Mutating a minibinder against a sensory transduction regulator

Our target is a sensory transduction regulator from Oscillospiraceae, possibly just one domain of it. The site combines a helical surface, a strand and nearby loops. Every structure and effect on binding I describe is a computer model's prediction, and none is measured.

Here is the target: MLSSTRQFTDAMDNKGIKYEYKGTTDSGKDVVVLRYTCENISTLTLQFFFDEDCKSVAIRMFDLVKFPESKLPTMLAAINQQNARFRFVKFVIDTNDHTVQAEADVAFRSHDVGDICLEYVSRCINICDDAYPELMKALWG

And here is our starting binder, 88 residues long: DEEEREEVRKAKEIAREVKRRVAELLKEGKELSEEEVKRLFNEVARELFGDVKLVVNVIEDSSGEVLVFARFEGGVVIHALGFPIRPQ

Predicted complex (target, then binder):
Amino acid sequence: MLSSTRQFTDAMDNKGIKYEYKGTTDSGKDVVVLRYTCENISTLTLQFFFDEDCKSVAIRMFDLVKFPESKLPTMLAAINQQNARFRFVKFVIDTNDHTVQAEADVAFRSHDVGDICLEYVSRCINICDDAYPELMKALWG
Amino acid sequence: DEEEREEVRKAKEIAREVKRRVAELLKEGKELSEEEVKRLFNEVARELFGDVKLVVNVIEDSSGEVLVFARFEGGVVIHALGFPIRPQ
């Protein structure tokens, strides 16, 4: 377990927050997963990919919305609106599988990893859940 | 399964009522601590569903909003919701 990963898991343990440590990828990244039901999103999964150098983490929320290829222009406009609405977390479309995902990328300097990652747990969940109704309205409305 | 769907339904009803009460307190110029939020969740849970208890964990972000994680004691579904706890 990387030192940055341990700072995050220690911070969550201190708060009683449940998570799953998935271990290390072939590229040396540590993976931590959080999964919750939300007010709007039925299941939201946060994946933290800690870089081997312990200087950053990529946070990914895959498969927020699945949409038909014909809706691509509509969904591009919808995510642009949500990206203008929120800081910290950005929505991106994967054009290969026609899904909307959310992303955050965070840098560290020293022993502040735990507090920063907890901040982003809150921000990622709140922003994704707040944006989700508008993304679904664009898809079906 | 059906039991998990019932946990989600109850959690959403509790969450809705907690958010409503917090919003009223904020309109009165009051604010809540993390411990007051935890107590409010359990108070509402008992009012709505009787003999139930929640395990509640709270993160406060730098903007003064909280993210709350609520689970029924003995349950497996963890419900997450955010709301402000300080007047704006």

The binder's third strand pairs with the target's backbone at Thr37, while its first two strands face the target's helices. Each round mutates the best design so far, which I call the template.

We begin with I59V, in the first strand, where isoleucine rests against target Ile17, Leu118 and Val121. The computed call is strongly unfavorable. Valine keeps only Leu118, so it is probably too short to fill this hydrophobic patch.

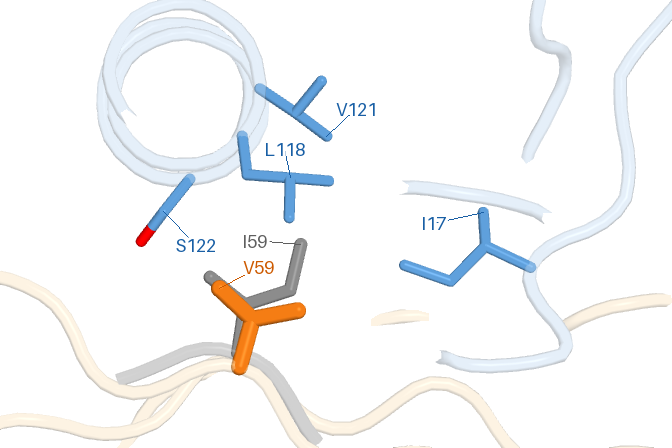
I59V, with the old side chain gray, the new one orange, and target Ile17, Leu118, Val121 and Ser122 blue. These views use one predicted model apiece and draw its polar contacts as dashes; the text follows the consensus of the predictions, so the two can differ.

L67W replaces a second-strand leucine lying against target Val121, Ser122 and Ile125. This binder is predicted to grip far less firmly than the template. Tryptophan trades Val121 for target Asn126, and binder Asp61 loses its hydrogen bond to Ser122, suggesting that the ring crowds the helix.

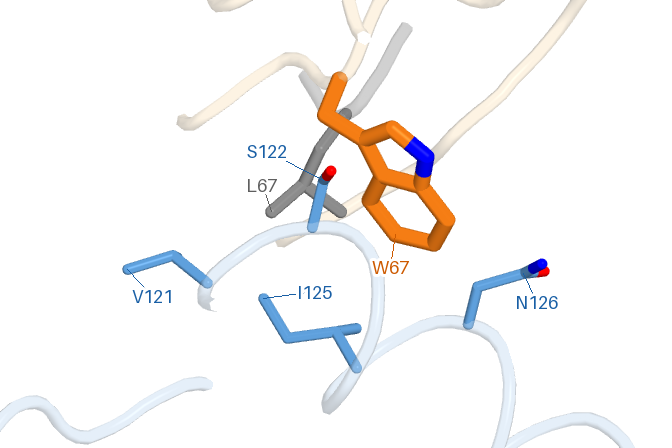
L67W beside target Val121, Ser122, Ile125 and Asn126.

L67M/A80V changes that leucine and a third-strand alanine, which touches target Tyr36 and Ile125 and pairs with Thr37. Modelled affinity falls sharply. Methionine also trades Val121 for Asn126, while valine has no steady contact, even through its backbone. Extra bulk may disrupt the strand pairing, though we cannot separate the mutations.

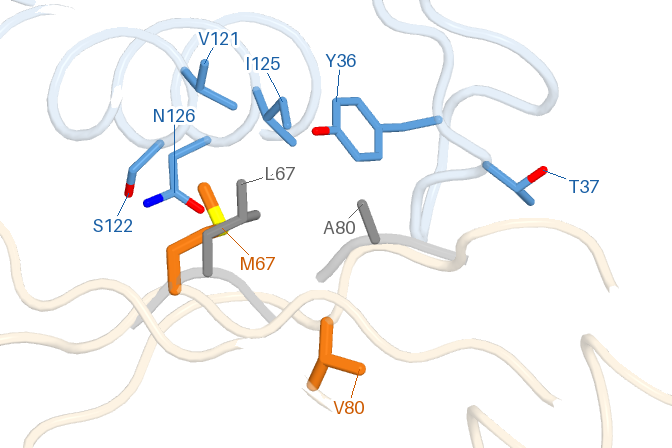
L67M/A80V with target Tyr36, Thr37, Val121, Ser122, Ile125 and Asn126.

Now take D61N/H79Y. The first-strand aspartate hydrogen-bonds to target Ser122 but sits near Glu119, a like charge. The third-strand histidine lies along target Thr37, Cys38 and Glu39, hydrogen-bonding to Thr37 and Glu39. With these mutations, binding is expected to improve, and this becomes the template. Asparagine keeps the Ser122 bond, while tyrosine covers the same stretch as histidine and bonds to Glu39. Relief of repulsion is plausible, but either mutation could be responsible.

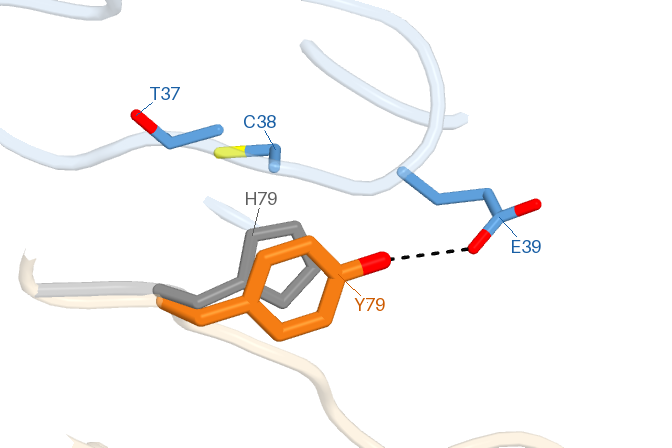
H79Y beside target Thr37, Cys38 and Glu39.

N61E replaces that new asparagine, the partner of target Ser122. The prediction is unfavorable. Glutamate keeps the bond, adds one to target Asn126 and forms a salt bridge with Arg123, but the return of negative charge near Glu119 may outweigh these gains.

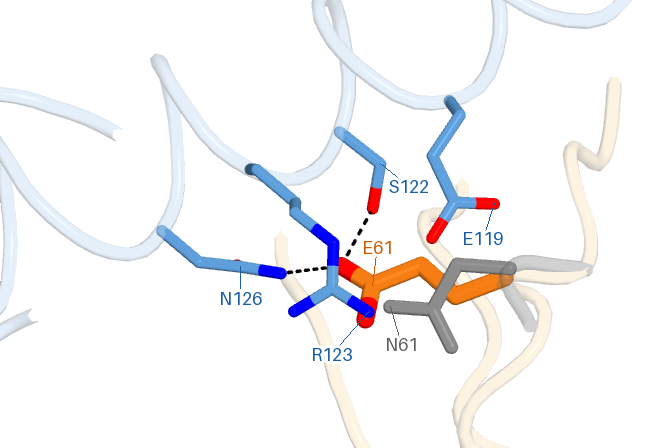
N61E among target Glu119, Ser122, Arg123 and Asn126.

K12I takes us to the binder's first helix, where lysine touches target Glu39 and hydrogen-bonds to its backbone. The modelled grip weakens. Isoleucine makes no steady contact, so the cause could be the lost interaction or a poorly placed greasy side chain.

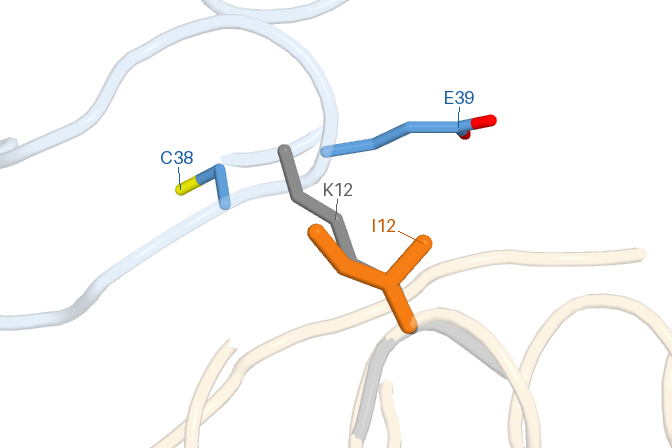
K12I near target Cys38 and Glu39.

K12Q swaps the same lysine for glutamine. The change is predicted to be neutral for affinity, and the template keeps lysine. Glutamine only grazes target Glu39, which suggests that the bond is dispensable.

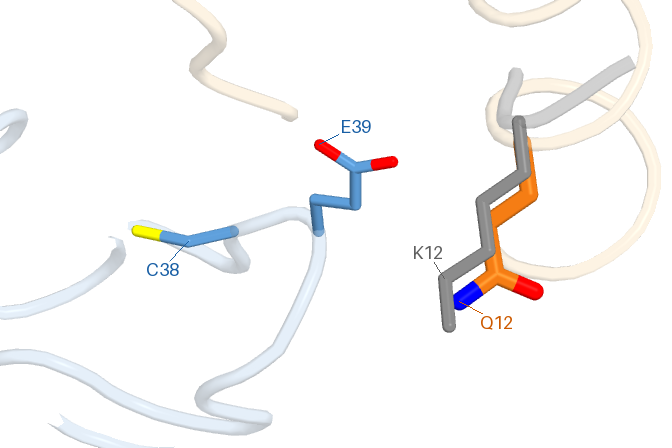
K12Q near target Cys38 and Glu39.

Y79M removes the ring lying along target Thr37, Cys38 and Glu39. We would expect binding to stay about the same, so tyrosine remains. Methionine just brushes Thr37, but binder Ala11 and Lys12 now reach that residue, perhaps compensating.

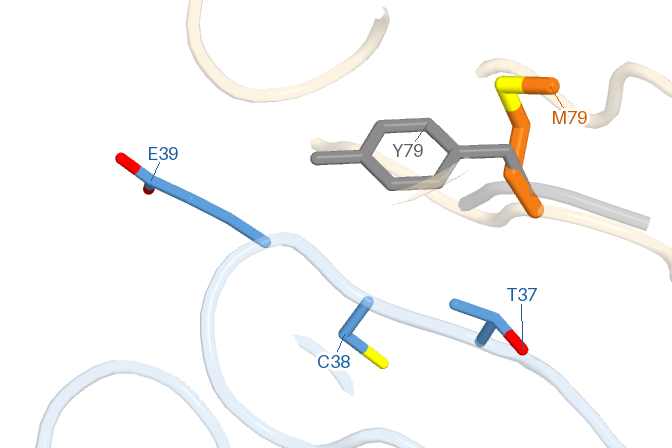
Y79M beside target Thr37, Cys38 and Glu39.

N61L puts leucine in place of the asparagine bonded to target Ser122. The computed verdict is unfavorable. Leucine leans on target Glu119 and Ser122 without that bond, and binder Ser62 loses its bond to target Arg123. This position seems to prefer a polar group.

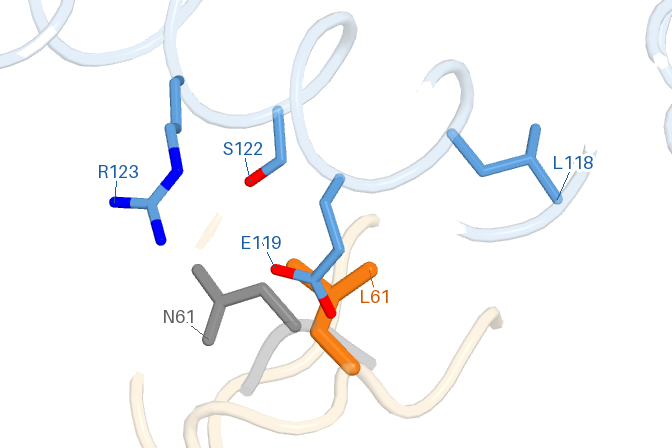
N61L among target Leu118, Glu119, Ser122 and Arg123.

G74E changes a loop glycine with no steady target contact. The predicted grip is about as firm as before, and the template stands. Glutamate finds no partner either, presumably because it is too far away.

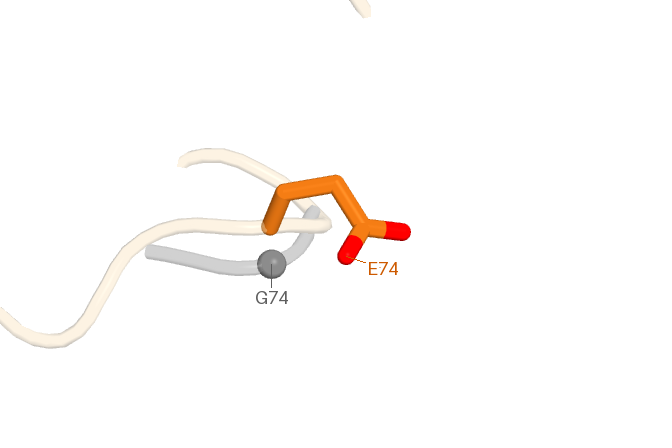
G74E, with no target residue close enough to draw.

N61S/L67V shortens both the asparagine bonded to target Ser122 and the leucine against Val121, Ser122 and Ile125. Computed affinity is essentially unchanged, and neither mutation is kept. Serine skims target Glu119 and Ser122, and valine lets go of Val121. Binder Ile59 and Phe69 pick up Val121, which may offset the losses.

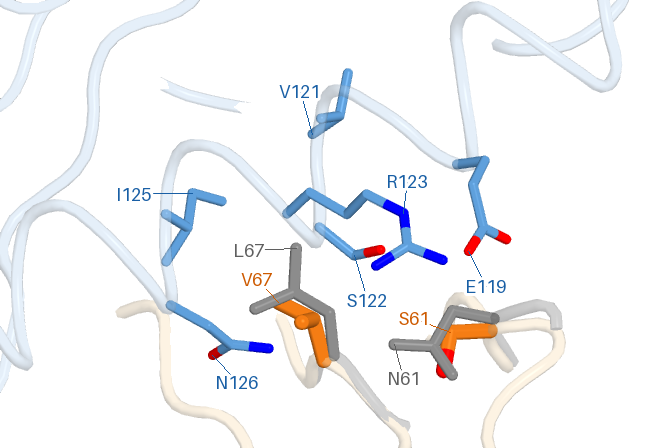
N61S/L67V with target Glu119, Val121, Ser122, Arg123, Ile125 and Asn126.

N57E/N61K replaces two first-strand asparagines. One bonds to the backbone of target Lys15 and touches Gly16, and the other bonds to target Ser122. Binding is expected to be severely compromised. The model cannot place this binder reliably, so there are no contacts to explain the result or implicate either mutation.

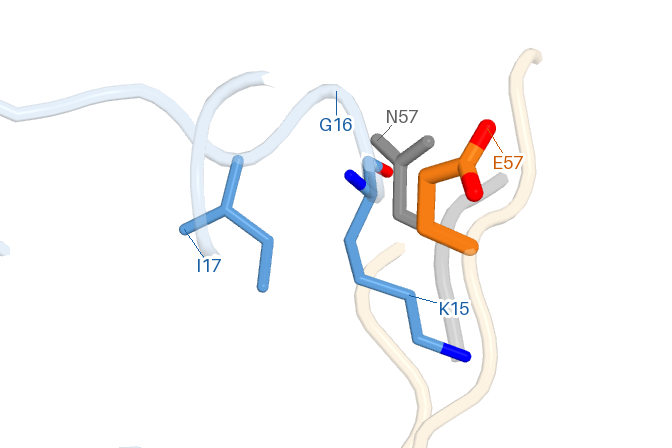
N57E near target Lys15, Gly16 and Ile17.

K12L returns to the lysine beside target Glu39. The modelled effect is unfavorable. Leucine still touches Glu39, without the hydrogen bond, and binder Phe69 loses target Ile125. Given the isoleucine and glutamine results, hydrophobic bulk looks like the problem.

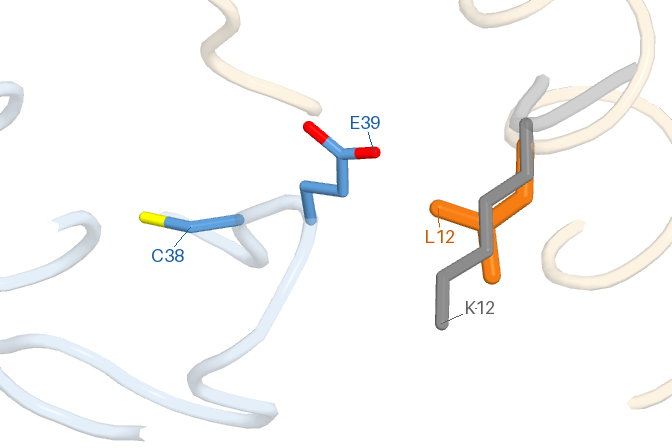
K12L near target Cys38 and Glu39.

R71Q changes a second-strand arginine close to target Lys18, which is also positive. This binder is predicted to hold more firmly, and it becomes the template. Glutamine hydrogen-bonds to Lys18, apparently turning repulsion into attraction. Binder Arg16 also gains a salt bridge with target Glu39.

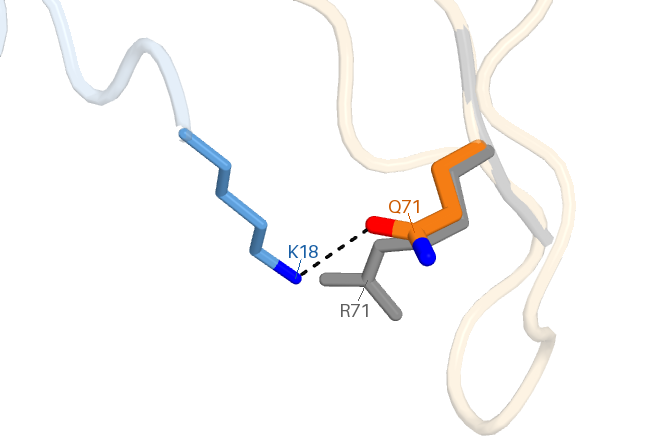
R71Q beside target Lys18.

L67T revisits the leucine against target Val121, Ser122 and Ile125. Predicted affinity rises, and threonine joins the template. It still touches Ser122 and Ile125, and hydrogen-bonds to Ser122, including its backbone, and to target Asn126. Binder Glu65 and the Val66 backbone also bond to Asn126. Similarly shaped valine brought no gain alongside N61S, so the hydroxyl probably matters.

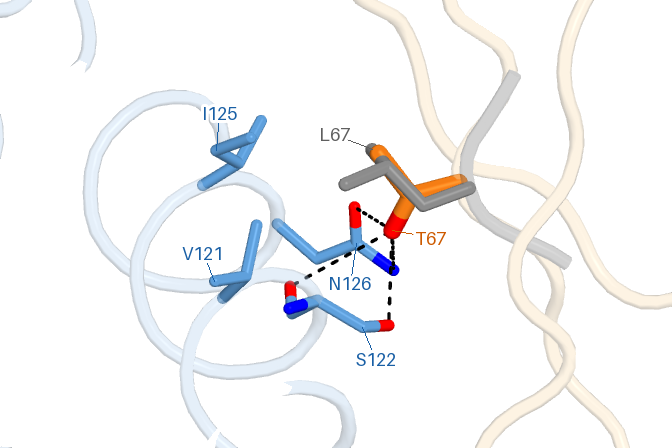
L67T beside target Val121, Ser122, Ile125 and Asn126.

F69D replaces a second-strand ring nestled among target Ile17, Tyr36, Val121 and Ile125. Binding would be expected to suffer. Aspartate hydrogen-bonds to Tyr36 but loses the rest, likely leaving a charge in a poorly filled hydrophobic patch.

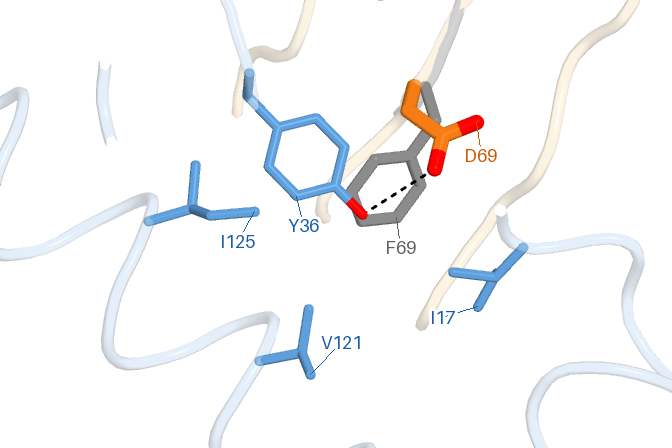
F69D among target Ile17, Tyr36, Val121 and Ile125.

A80E changes the alanine that touches target Tyr36 and Ile125 and pairs with Thr37. The prediction is strongly unfavorable. The pairing survives, but glutamate loses Tyr36 and approaches target Asp129. Both size and charge repulsion may count against it.

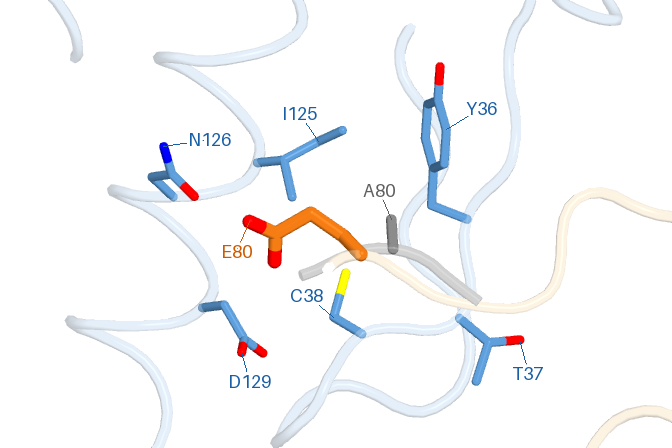
A80E with target Tyr36, Thr37, Cys38, Ile125, Asn126 and Asp129.

K12G strips away the side chain that reaches target Glu39. The modelled grip is about as firm as the template's, and lysine stays. Glycine makes no steady contact, so losing Glu39 does not by itself explain the isoleucine result.

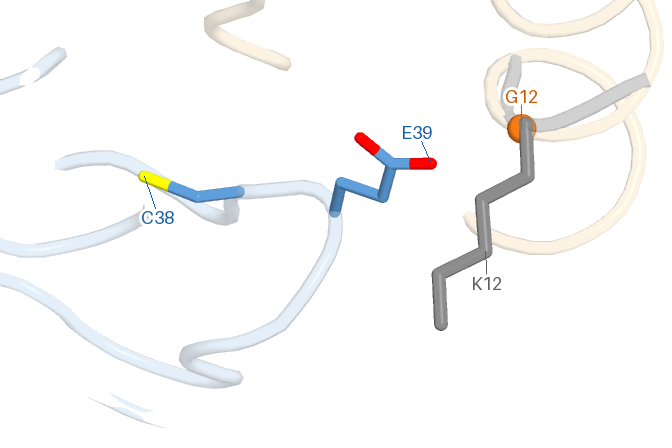
K12G near target Cys38 and Glu39.

Q71F replaces the glutamine bonded to target Lys18. The mutation reduces computed affinity. Phenylalanine lies against Lys18, and binder Val8 and Lys12 lose their contacts with target Thr37 and Glu39. A ring is probably a poorer partner for lysine here than a hydrogen-bond acceptor.

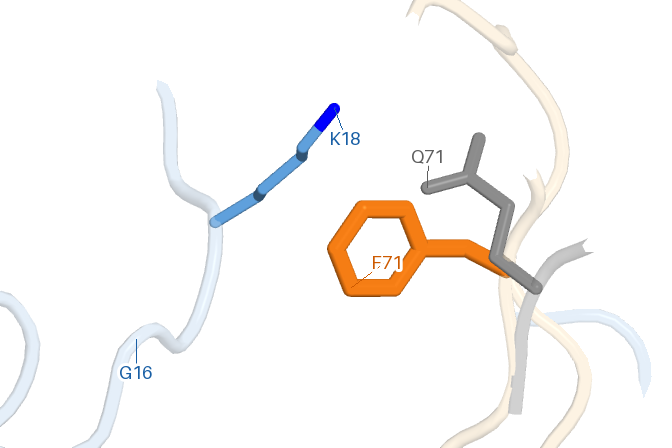
Q71F near target Gly16 and Lys18.

The best design overall carries D61N/L67T/R71Q/H79Y and is predicted to bind far better than the start. Here is its sequence: DEEEREEVRKAKEIAREVKRRVAELLKEGKELSEEEVKRLFNEVARELFGDVKLVVNVIENSSGEVTVFAQFEGGVVIYALGFPIRPQ

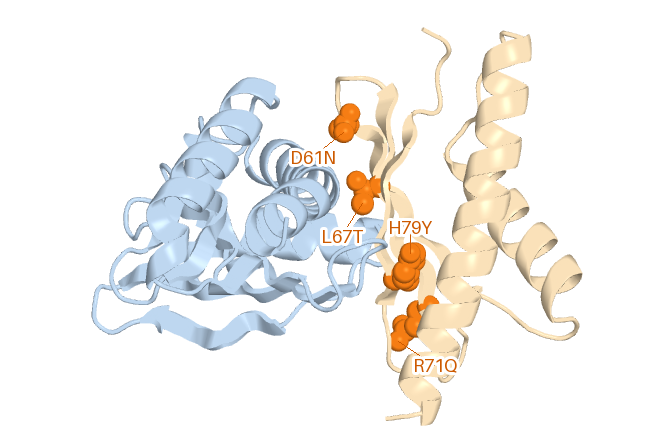
The final complex, with the target pale blue, the binder pale orange, and side chains that differ from the start as orange spheres.

So what does this target want? The predictions favor a hydrophobic center, with binder Ile59 and Phe69 together covering target Ile17, Tyr36, Leu118, Val121 and Ile125. Beside it, binder Ile78 and Ala80 pair with the backbone of target Thr37, and position 80 seems best kept small.

Around that center, they favor uncharged polar side chains on the binder: asparagine at 61 for target Ser122, threonine at 67 for Ser122 and Asn126, and glutamine at 71 for Lys18. Binder position 79 accepts tyrosine or methionine, and 74 tolerates glutamate.

The predictions argue against shortening binder Ile59, putting an acid at 69 or 80, adding bulk at 67, or using large hydrophobic residues at 12, 61 or 71. They also discourage like charges near target Lys18, Glu119 and Asp129, even when the side chain brings extra contacts.